The target is a DUF551 domain-containing protein from Providencia, or possibly one domain of it. The site is a largely hydrophobic surface of strands and loops, with several acidic residues mixed in.

Target sequence: MSDISWIKTGDKLPEDGQWCVVDVDSVILDVACYDDNLHCWQGDSFSYKHGDVKYWLALPELPEGIE

The binder is an antibody Fv, starting from these sequences: VH: EVQLVQSGAEVKKPGSSVKVSCKASGGTLDYNTASWVRQAPGQGLEWMGVILPIFGLTNYAQKFQGRVTITADESTSTAYMELSSLRSEDTAVYYCARDLLRPPGQPYWGQGTLVTVSS VL: NFMLTQPHSVSESPGKTVTISCTRSSGDIGRYRVQWYQQRPGSAPTTVIYEGSKRPSGVPDRFSGSIDSSSNSASLTISGLKTEDEADYYCQSDGNSFLDRVFGGGTKLTVL

Predicted starting complex, target first:
């Protein structure tokens, strides 16, 4: 049984500053934050329109002291 | 600093399977990708696949699709690579490597595991 | 997908500078992480450059990495060459998906 529960963008958006694994059009997996001001997903390399990311997973914070 | 310790060398017969382990210490596997890379004698590095353990997400190089399975055990900070239907050309040193997903960080490498496939 | 192309070998004298190139066949190399790995004979690879130009702790500052968008290539530059730098060097980068990895073919550095 999988523990993964992808979140639909249409149901919920991540909080500002939350890094996520994003599923872009079921073709690309990337890592990005949602930008509430621009209504888009901002990764290190690419930006994606709000509607291009239908599912996301929240990346947890690293435990303190992990390098 | 992170250290990656792999299981010991193995000698296998053609047609069998091998499962190599890679245990992380000094860090956590959950927040990193774990890749498996092999190197046949006298050859370059060949990427086999990767796992993001926290979500169990995997991707495999096309060459190994159907023969390789990469898994992780979060409780022991250990990644595994299983290669089935072994052939003599699978004789190689198998390495694990990991890097932080967020924030991005340097990859660390395990010491390597020699797998020899012979009759 | 794409390829990373490295010269098969380079050589240079102790004390001199060498540059090893890594050319990406498609996609802007500057948009992706680029790592450089050193592998001495009989040893596991170690990271000497990550994210294009960053050095891990313990790697001498005579190792440097750079990106040239006009040639779509990354470079590893080693100045003040020492005999201990004789090794194979591999570049590695990512595809559009963050779980997609590609290695260059490797470059043998000989220090004469």
């Amino acid at each position: 049984m999988s523990d993964i529960s992808w979140i639909k963008t249409g149901d919920k958006l991540p909080e500002d500053g939350q890094w996520c694994v994003v599923d872009v059009d079921s073709v690309i997996l990337d890592v990005a934050c949602y930008d509430d001001n621009l209504h888009c997903w901002q990764g290190d390399s690419f930006s994606y329109k709000h509607g291009d990311v239908k599912y996301w997973l929240a990346l947890p914070e690293l435990p303190e002291g992990i390098e | 600093e992170v250290q990656l310790v792999q299981s010991g060398a193995e000698v296998k017969k053609p047609g069998s399977s091998v499962k190599v382990s890679c245990k992380a210490s000094g860090g956590t596997l959950d927040y990193n990708t774990a890749s498996w890379v092999r190197q046949a004698p006298g050859q370059g590095l060949e990427w086999m696949g990767v796992i993001l353990p926290i979500f169990g997400l995997t991707n495999y190089a096309q060459k190994f699709q159907g023969r390789v399975t990469i898994t992780a055990d979060e409780s022991t900070s250990t990644a595994y690579m299983e290669l089935s239907s072994l052939r003599s050309e699978d004789t190689a040193v198998y390495y694990c490597a990991r890097d932080l997903l967020r924030p991005p960080g340097q990859p660390y490498w395990g010491q390597g595991t020699l797998v020899t496939v012979s009759s | 997908n794409f390829m990373l192309t490295q010269p098969h070998s380079v050589s240079e004298s102790p004390g001199k500078t060498v540059t090893i190139s890594c050319t990406r066949s498609s996609g802007d190399i500057g948009r992706y992480r680029v790592q450089w790995y050193q592998q001495r004979p009989g040893s596991a690879p170690t990271t000497v450059i990550y994210e294009g130009s960053k050095r891990p702790s313990g790697v001498p500052d005579r190792f440097s990495g750079s990106i040239d968008s006009s040639s779509n290539s990354a470079s590893l530059t080693i100045s003040g060459l020492k005999t201990e730098d004789e090794a194979d060097y591999y570049c590695q980068s990512d595809g559009n998906s963050f779980l997609d990895r590609v290695f260059g073919g490797g470059t043998k550095l000989t220090v004469l």

All structures and binding outcomes here are computed predictions rather than measurements. Binder residues carry H: for the heavy chain or L: for the light chain, target residues have no prefix, and numbering is sequential along each chain. Each design is made from the running best and compared with it.

Is the H:F55->T variant predicted to be the better binder? No, it is predicted to be worse. In CDR-H2, the phenylalanine rests against I4, V21, L57 and L59, while threonine reaches only L57. A small, polar side chain probably leaves too much of this hydrophobic patch uncovered. The starting design remains the running best.

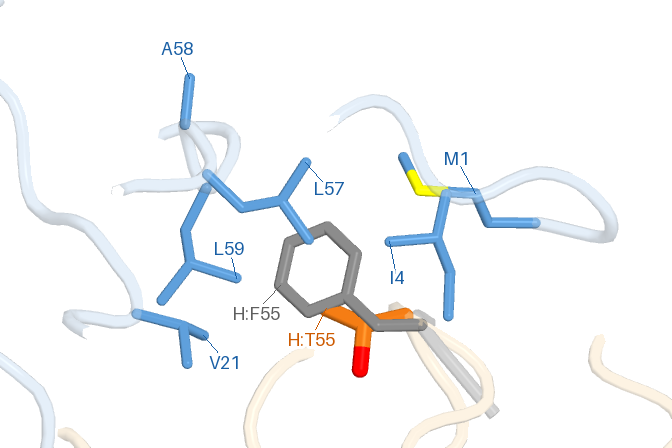
H:F55->T near target I4, V21, L57 and L59, with the old side chain in gray, the new one in orange and target residues in blue. Dashes in these pictures mark polar contacts in a single prediction; the text goes by what most predictions agree on, which may be fewer bonds.

Would H:L101->V make the binder better? Probably, yes: predicted binding improves, and the replacement is kept. Leucine and valine both meet V31 and L59 from this CDR-H3 position, so the contacts don't explain the gain. The shorter, branched valine may simply suit the loop's shape better.

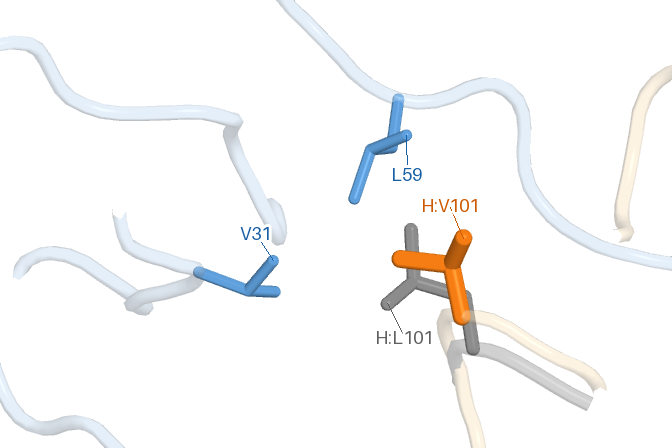
H:L101->V beside target V31 and L59.

Could L:N96->Y boost affinity for the target? Yes, a boost is predicted, and this design becomes the running best. The CDR-L3 asparagine only grazes I28, and tyrosine grazes both I28 and L29. An aromatic ring may suit these hydrophobic neighbors better than an amide, though such light contact is thin evidence.

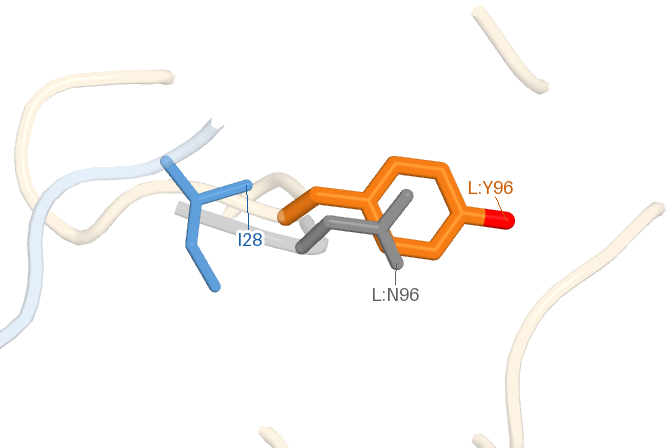
L:N96->Y beside target I28.

Does H:R102->Y give the target a stronger partner than the running best? No, the prediction is a far weaker one, so arginine stays. In CDR-H3, it lies against W19 and V31 and forms a salt bridge with D44. Tyrosine keeps W19 but trades V31 and D44 for L62. Elsewhere, H:P103 settles against L62 and H:Y31 leaves E61. The lost contacts with D44 and V31 are a likely cause of the drop.

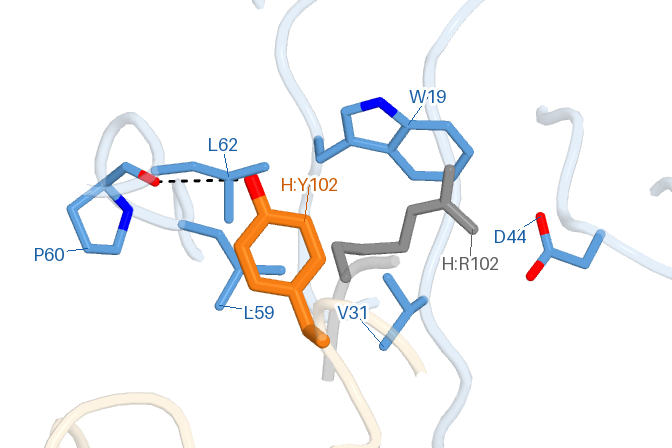
H:R102->Y among target W19, V31, D44 and L62.

Is binding lost or gained with H:T28->S, H:P103->H and L:S97->T together? Predicted binding declines sharply, and all three are dropped. Neither residue at H:28 in CDR-H1 holds a steady contact. In CDR-H3, histidine exchanges proline's faint touch on L62 for packing and a hydrogen bond with D44. In CDR-L3, threonine stays against L29 but loses serine's I28 contact and its hydrogen bond to the L29 backbone. The binder also shifts on the target, and H:Y31 lets go of P63 and the E61 backbone. No single replacement can take the blame.

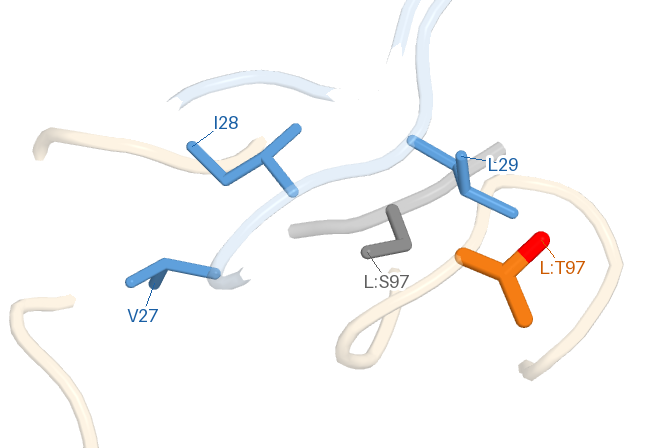
L:S97->T beside target V27, I28 and L29.

How does H:A34->V look for binding? Unremarkable: the prediction is about the same, and alanine stays. Neither side chain at this CDR-H1 position makes lasting contact with the target. H:R98 gains a hydrogen bond to the E67 backbone and H:L100 leans on E67, without evident benefit.

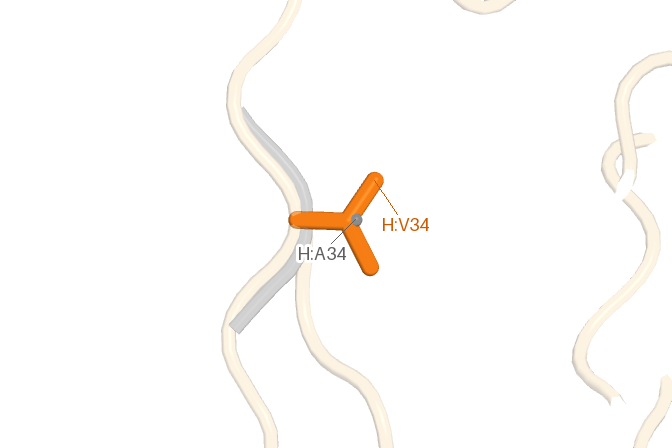
H:A34->V, with no target residue close enough to draw.

Is the variant with H:T28->S, H:N32->Y and H:F55->Y predicted to be the better binder? Yes, it is predicted to be better, and all three carry forward. H:28 still has no steady contact, while the new CDR-H1 tyrosine brushes I66 and E67, which asparagine did not. H:Y55 keeps I4 and L57, gives up V21 and L59, and adds packing and a hydrogen bond to the backbone at A58. Tyrosine plausibly fits here because it offers both a ring and a hydroxyl.

Elsewhere, H:L100 gains L62 and E67, H:P103 gains L62, and H:Y31 loses its hold on E61. With so much changing, the credit belongs to the combination.

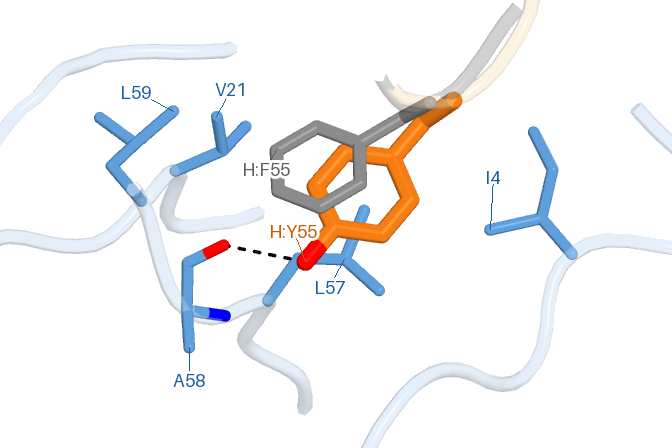
H:F55->Y among target I4, V21, L57, A58 and L59.

Would H:D30->S make the binder better? Probably not; predicted binding looks unchanged, so aspartate stays. Both residues only skim P60 from CDR-H1, which suggests that the negative charge matters little here.

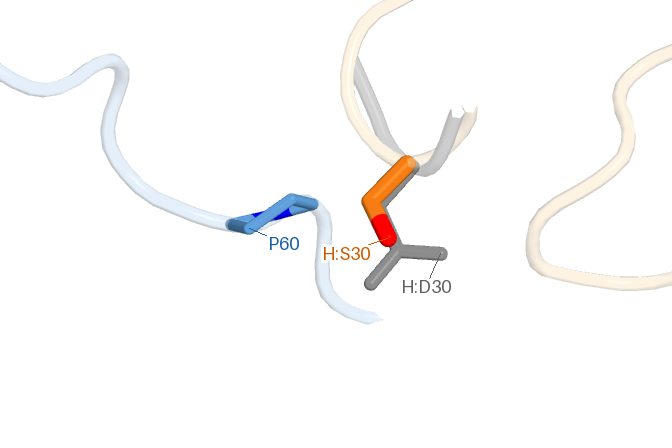
H:D30->S beside target P60.

Could L:F98->I boost affinity? No, it is expected to reduce binding and is set aside. The CDR-L3 phenylalanine covers V21, L29, D30 and V31, while its backbone hydrogen-bonds to that of L29. Isoleucine preserves the bond but loses V21 and V31. H:L100 also loses E67 and H:V101 loses L59, although H:R102 adds packing against D44. The broad ring seems to cover these strands in a way that isoleucine cannot.

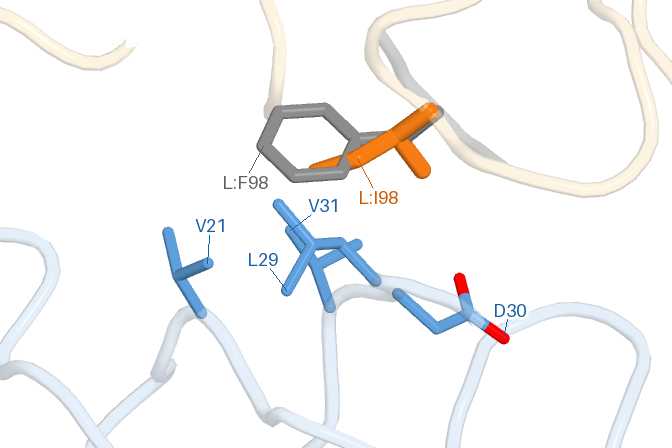
L:F98->I against target V21, L29, D30 and V31.

Does L:R31->L give the target a stronger partner? No, the prediction is an equivalent one, and the running best stands. In CDR-L1, both residues lie against S45 and F46 and hydrogen-bond to S45 through their own backbone. Leucine lacks arginine's additional bond to the S45 backbone, which appears dispensable.

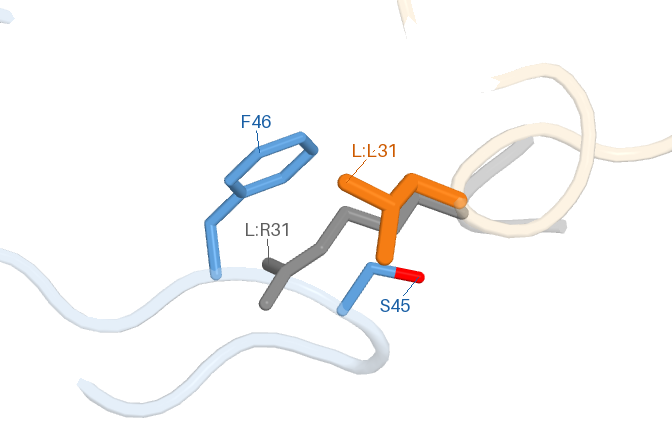
L:R31->L beside target S45 and F46.

Is binding lost or gained with H:R102->Y, L:Y32->T and L:F98->P? Modeled binding falls steeply, and none is kept. H:Y102 touches W19 and L59 but gives up V31 and the D44 salt bridge. In CDR-L1, threonine only grazes S45 and F46, where tyrosine sat against F46. L:P98 retains only V31 and loses the backbone bond to L29, as might be expected of a residue with no backbone NH. H:V101 also moves from L59 to V31. Any of these losses could contribute.

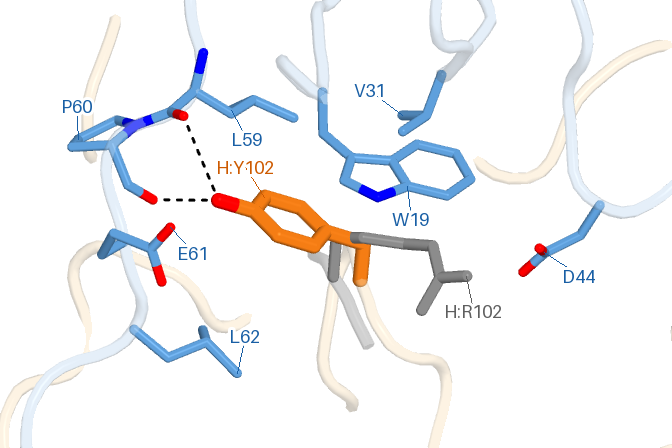
H:R102->Y among target W19, V31, D44 and L59.

How does H:Y32->L look for binding? Poor: predicted binding deteriorates, so tyrosine stays. Leucine loses the light touch on I66 and E67, and H:L100 loses E67 too. The tyrosine may help hold the target's tail against CDR-H3, mattering more than its own contacts suggest.

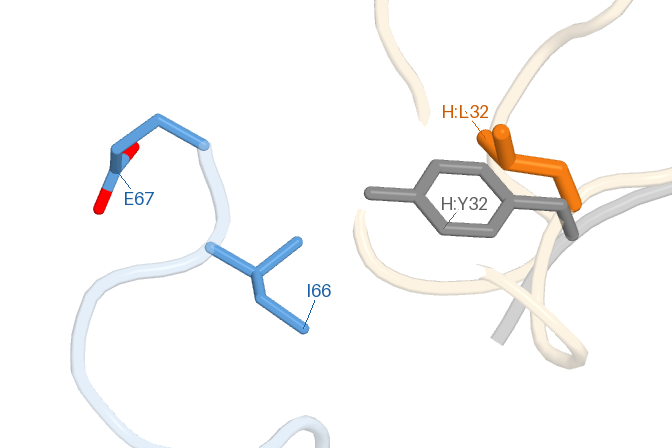
H:Y32->L near target I66 and E67.

Is H:R102->Y, made alone on the current running best, predicted to be the better binder? No, it is predicted to be comparable, and arginine stays. This time tyrosine keeps both W19 and V31, and replaces the salt bridge with packing and a hydrogen bond to D44. The replacement was very costly before H:S28, H:Y32 and H:Y55 arrived, so context matters. Reaching D44 and V31 seems more important than the positive charge itself.

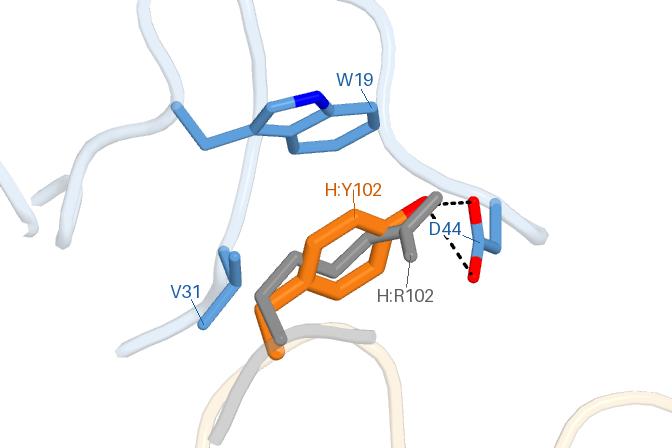
H:R102->Y beside target W19, V31 and D44.

Would H:Y32->N, H:P103->Q and L:R31->Q make the binder better? Probably not; it looks far worse in the prediction and is discarded. H:N32 loses I66 and E67, and H:Q103 loses L62. L:Q31 keeps F46 and its own backbone's bond to S45, but no other S45 contact. H:L100 also releases L62 and E67, and H:V101 releases L59. A looser grip on the target's C-terminal stretch is a plausible cause, though the three effects cannot be separated.

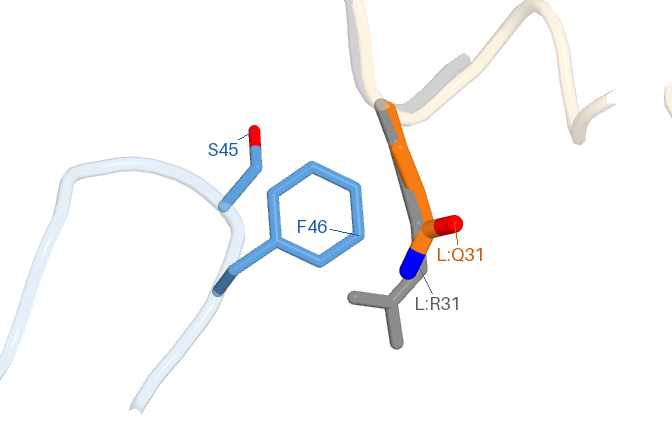
L:R31->Q beside target S45 and F46.

How does H:T58->M look for binding? Unremarkable, with predicted binding about level, so threonine stays. Neither residue at this CDR-H2 position engages the target steadily, which probably leaves the longer side chain nothing to add.

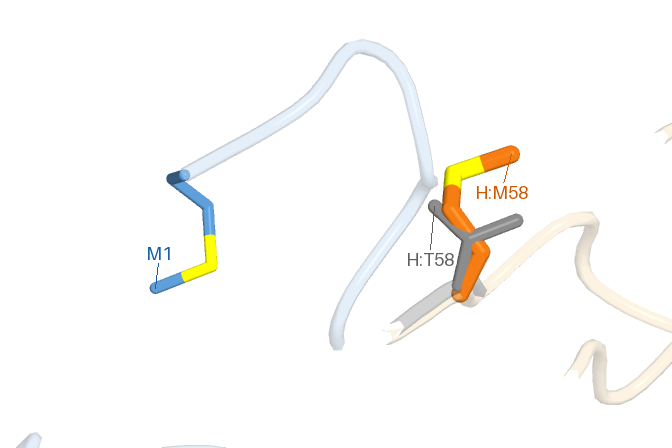
H:T58->M near target M1.

The best design overall carries H:T28->S, H:N32->Y, H:F55->Y, H:L101->V and L:N96->Y. It is predicted to bind far better than the start, and its interface is modeled with confidence.

Its sequences: VH: EVQLVQSGAEVKKPGSSVKVSCKASGGSLDYYTASWVRQAPGQGLEWMGVILPIYGLTNYAQKFQGRVTITADESTSTAYMELSSLRSEDTAVYYCARDLVRPPGQPYWGQGTLVTVSS VL: NFMLTQPHSVSESPGKTVTISCTRSSGDIGRYRVQWYQQRPGSAPTTVIYEGSKRPSGVPDRFSGSIDSSSNSASLTISGLKTEDEADYYCQSDGYSFLDRVFGGGTKLTVL

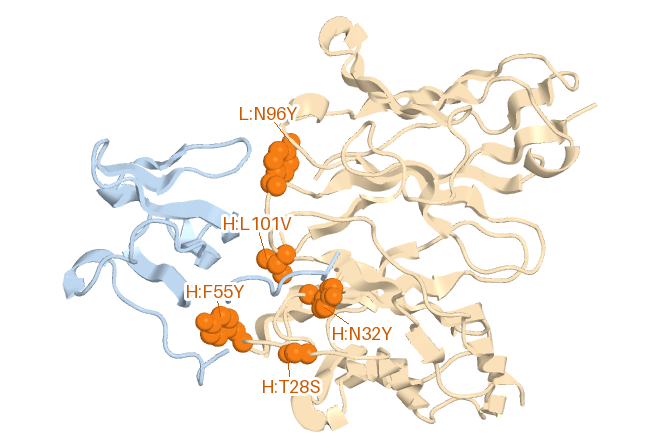
The whole final complex, with the target in pale blue, the binder in pale orange and side chains that differ from the start as orange spheres.

For this target, the predictions favor broad hydrophobic coverage with a few well-placed polar contacts. They favor an aromatic ring at H:55 against I4 and L57, and phenylalanine at L:98 across V21 and L29 to V31. Both L:F98 and L:S97 hydrogen-bond to the L29 backbone, and tyrosine is preferred to asparagine at neighboring L:96. H:102 does best with a side chain that covers W19 and V31 while reaching D44, which arginine does consistently and tyrosine only sometimes.

Along the target's C-terminal stretch, the favored design places H:V101 on L59, H:Y31 and H:I54 around P60, H:L100 and H:P103 on L62, and H:Y32 near I66 and E67. H:30, H:34, H:58 and L:31 tolerate the single replacements tried, without predicted gain. The predictions argue against giving up the rings at H:55, H:32 or L:98, and against combinations that break the bonds to the L29 backbone or pull CDR-H3 away from the target's tail.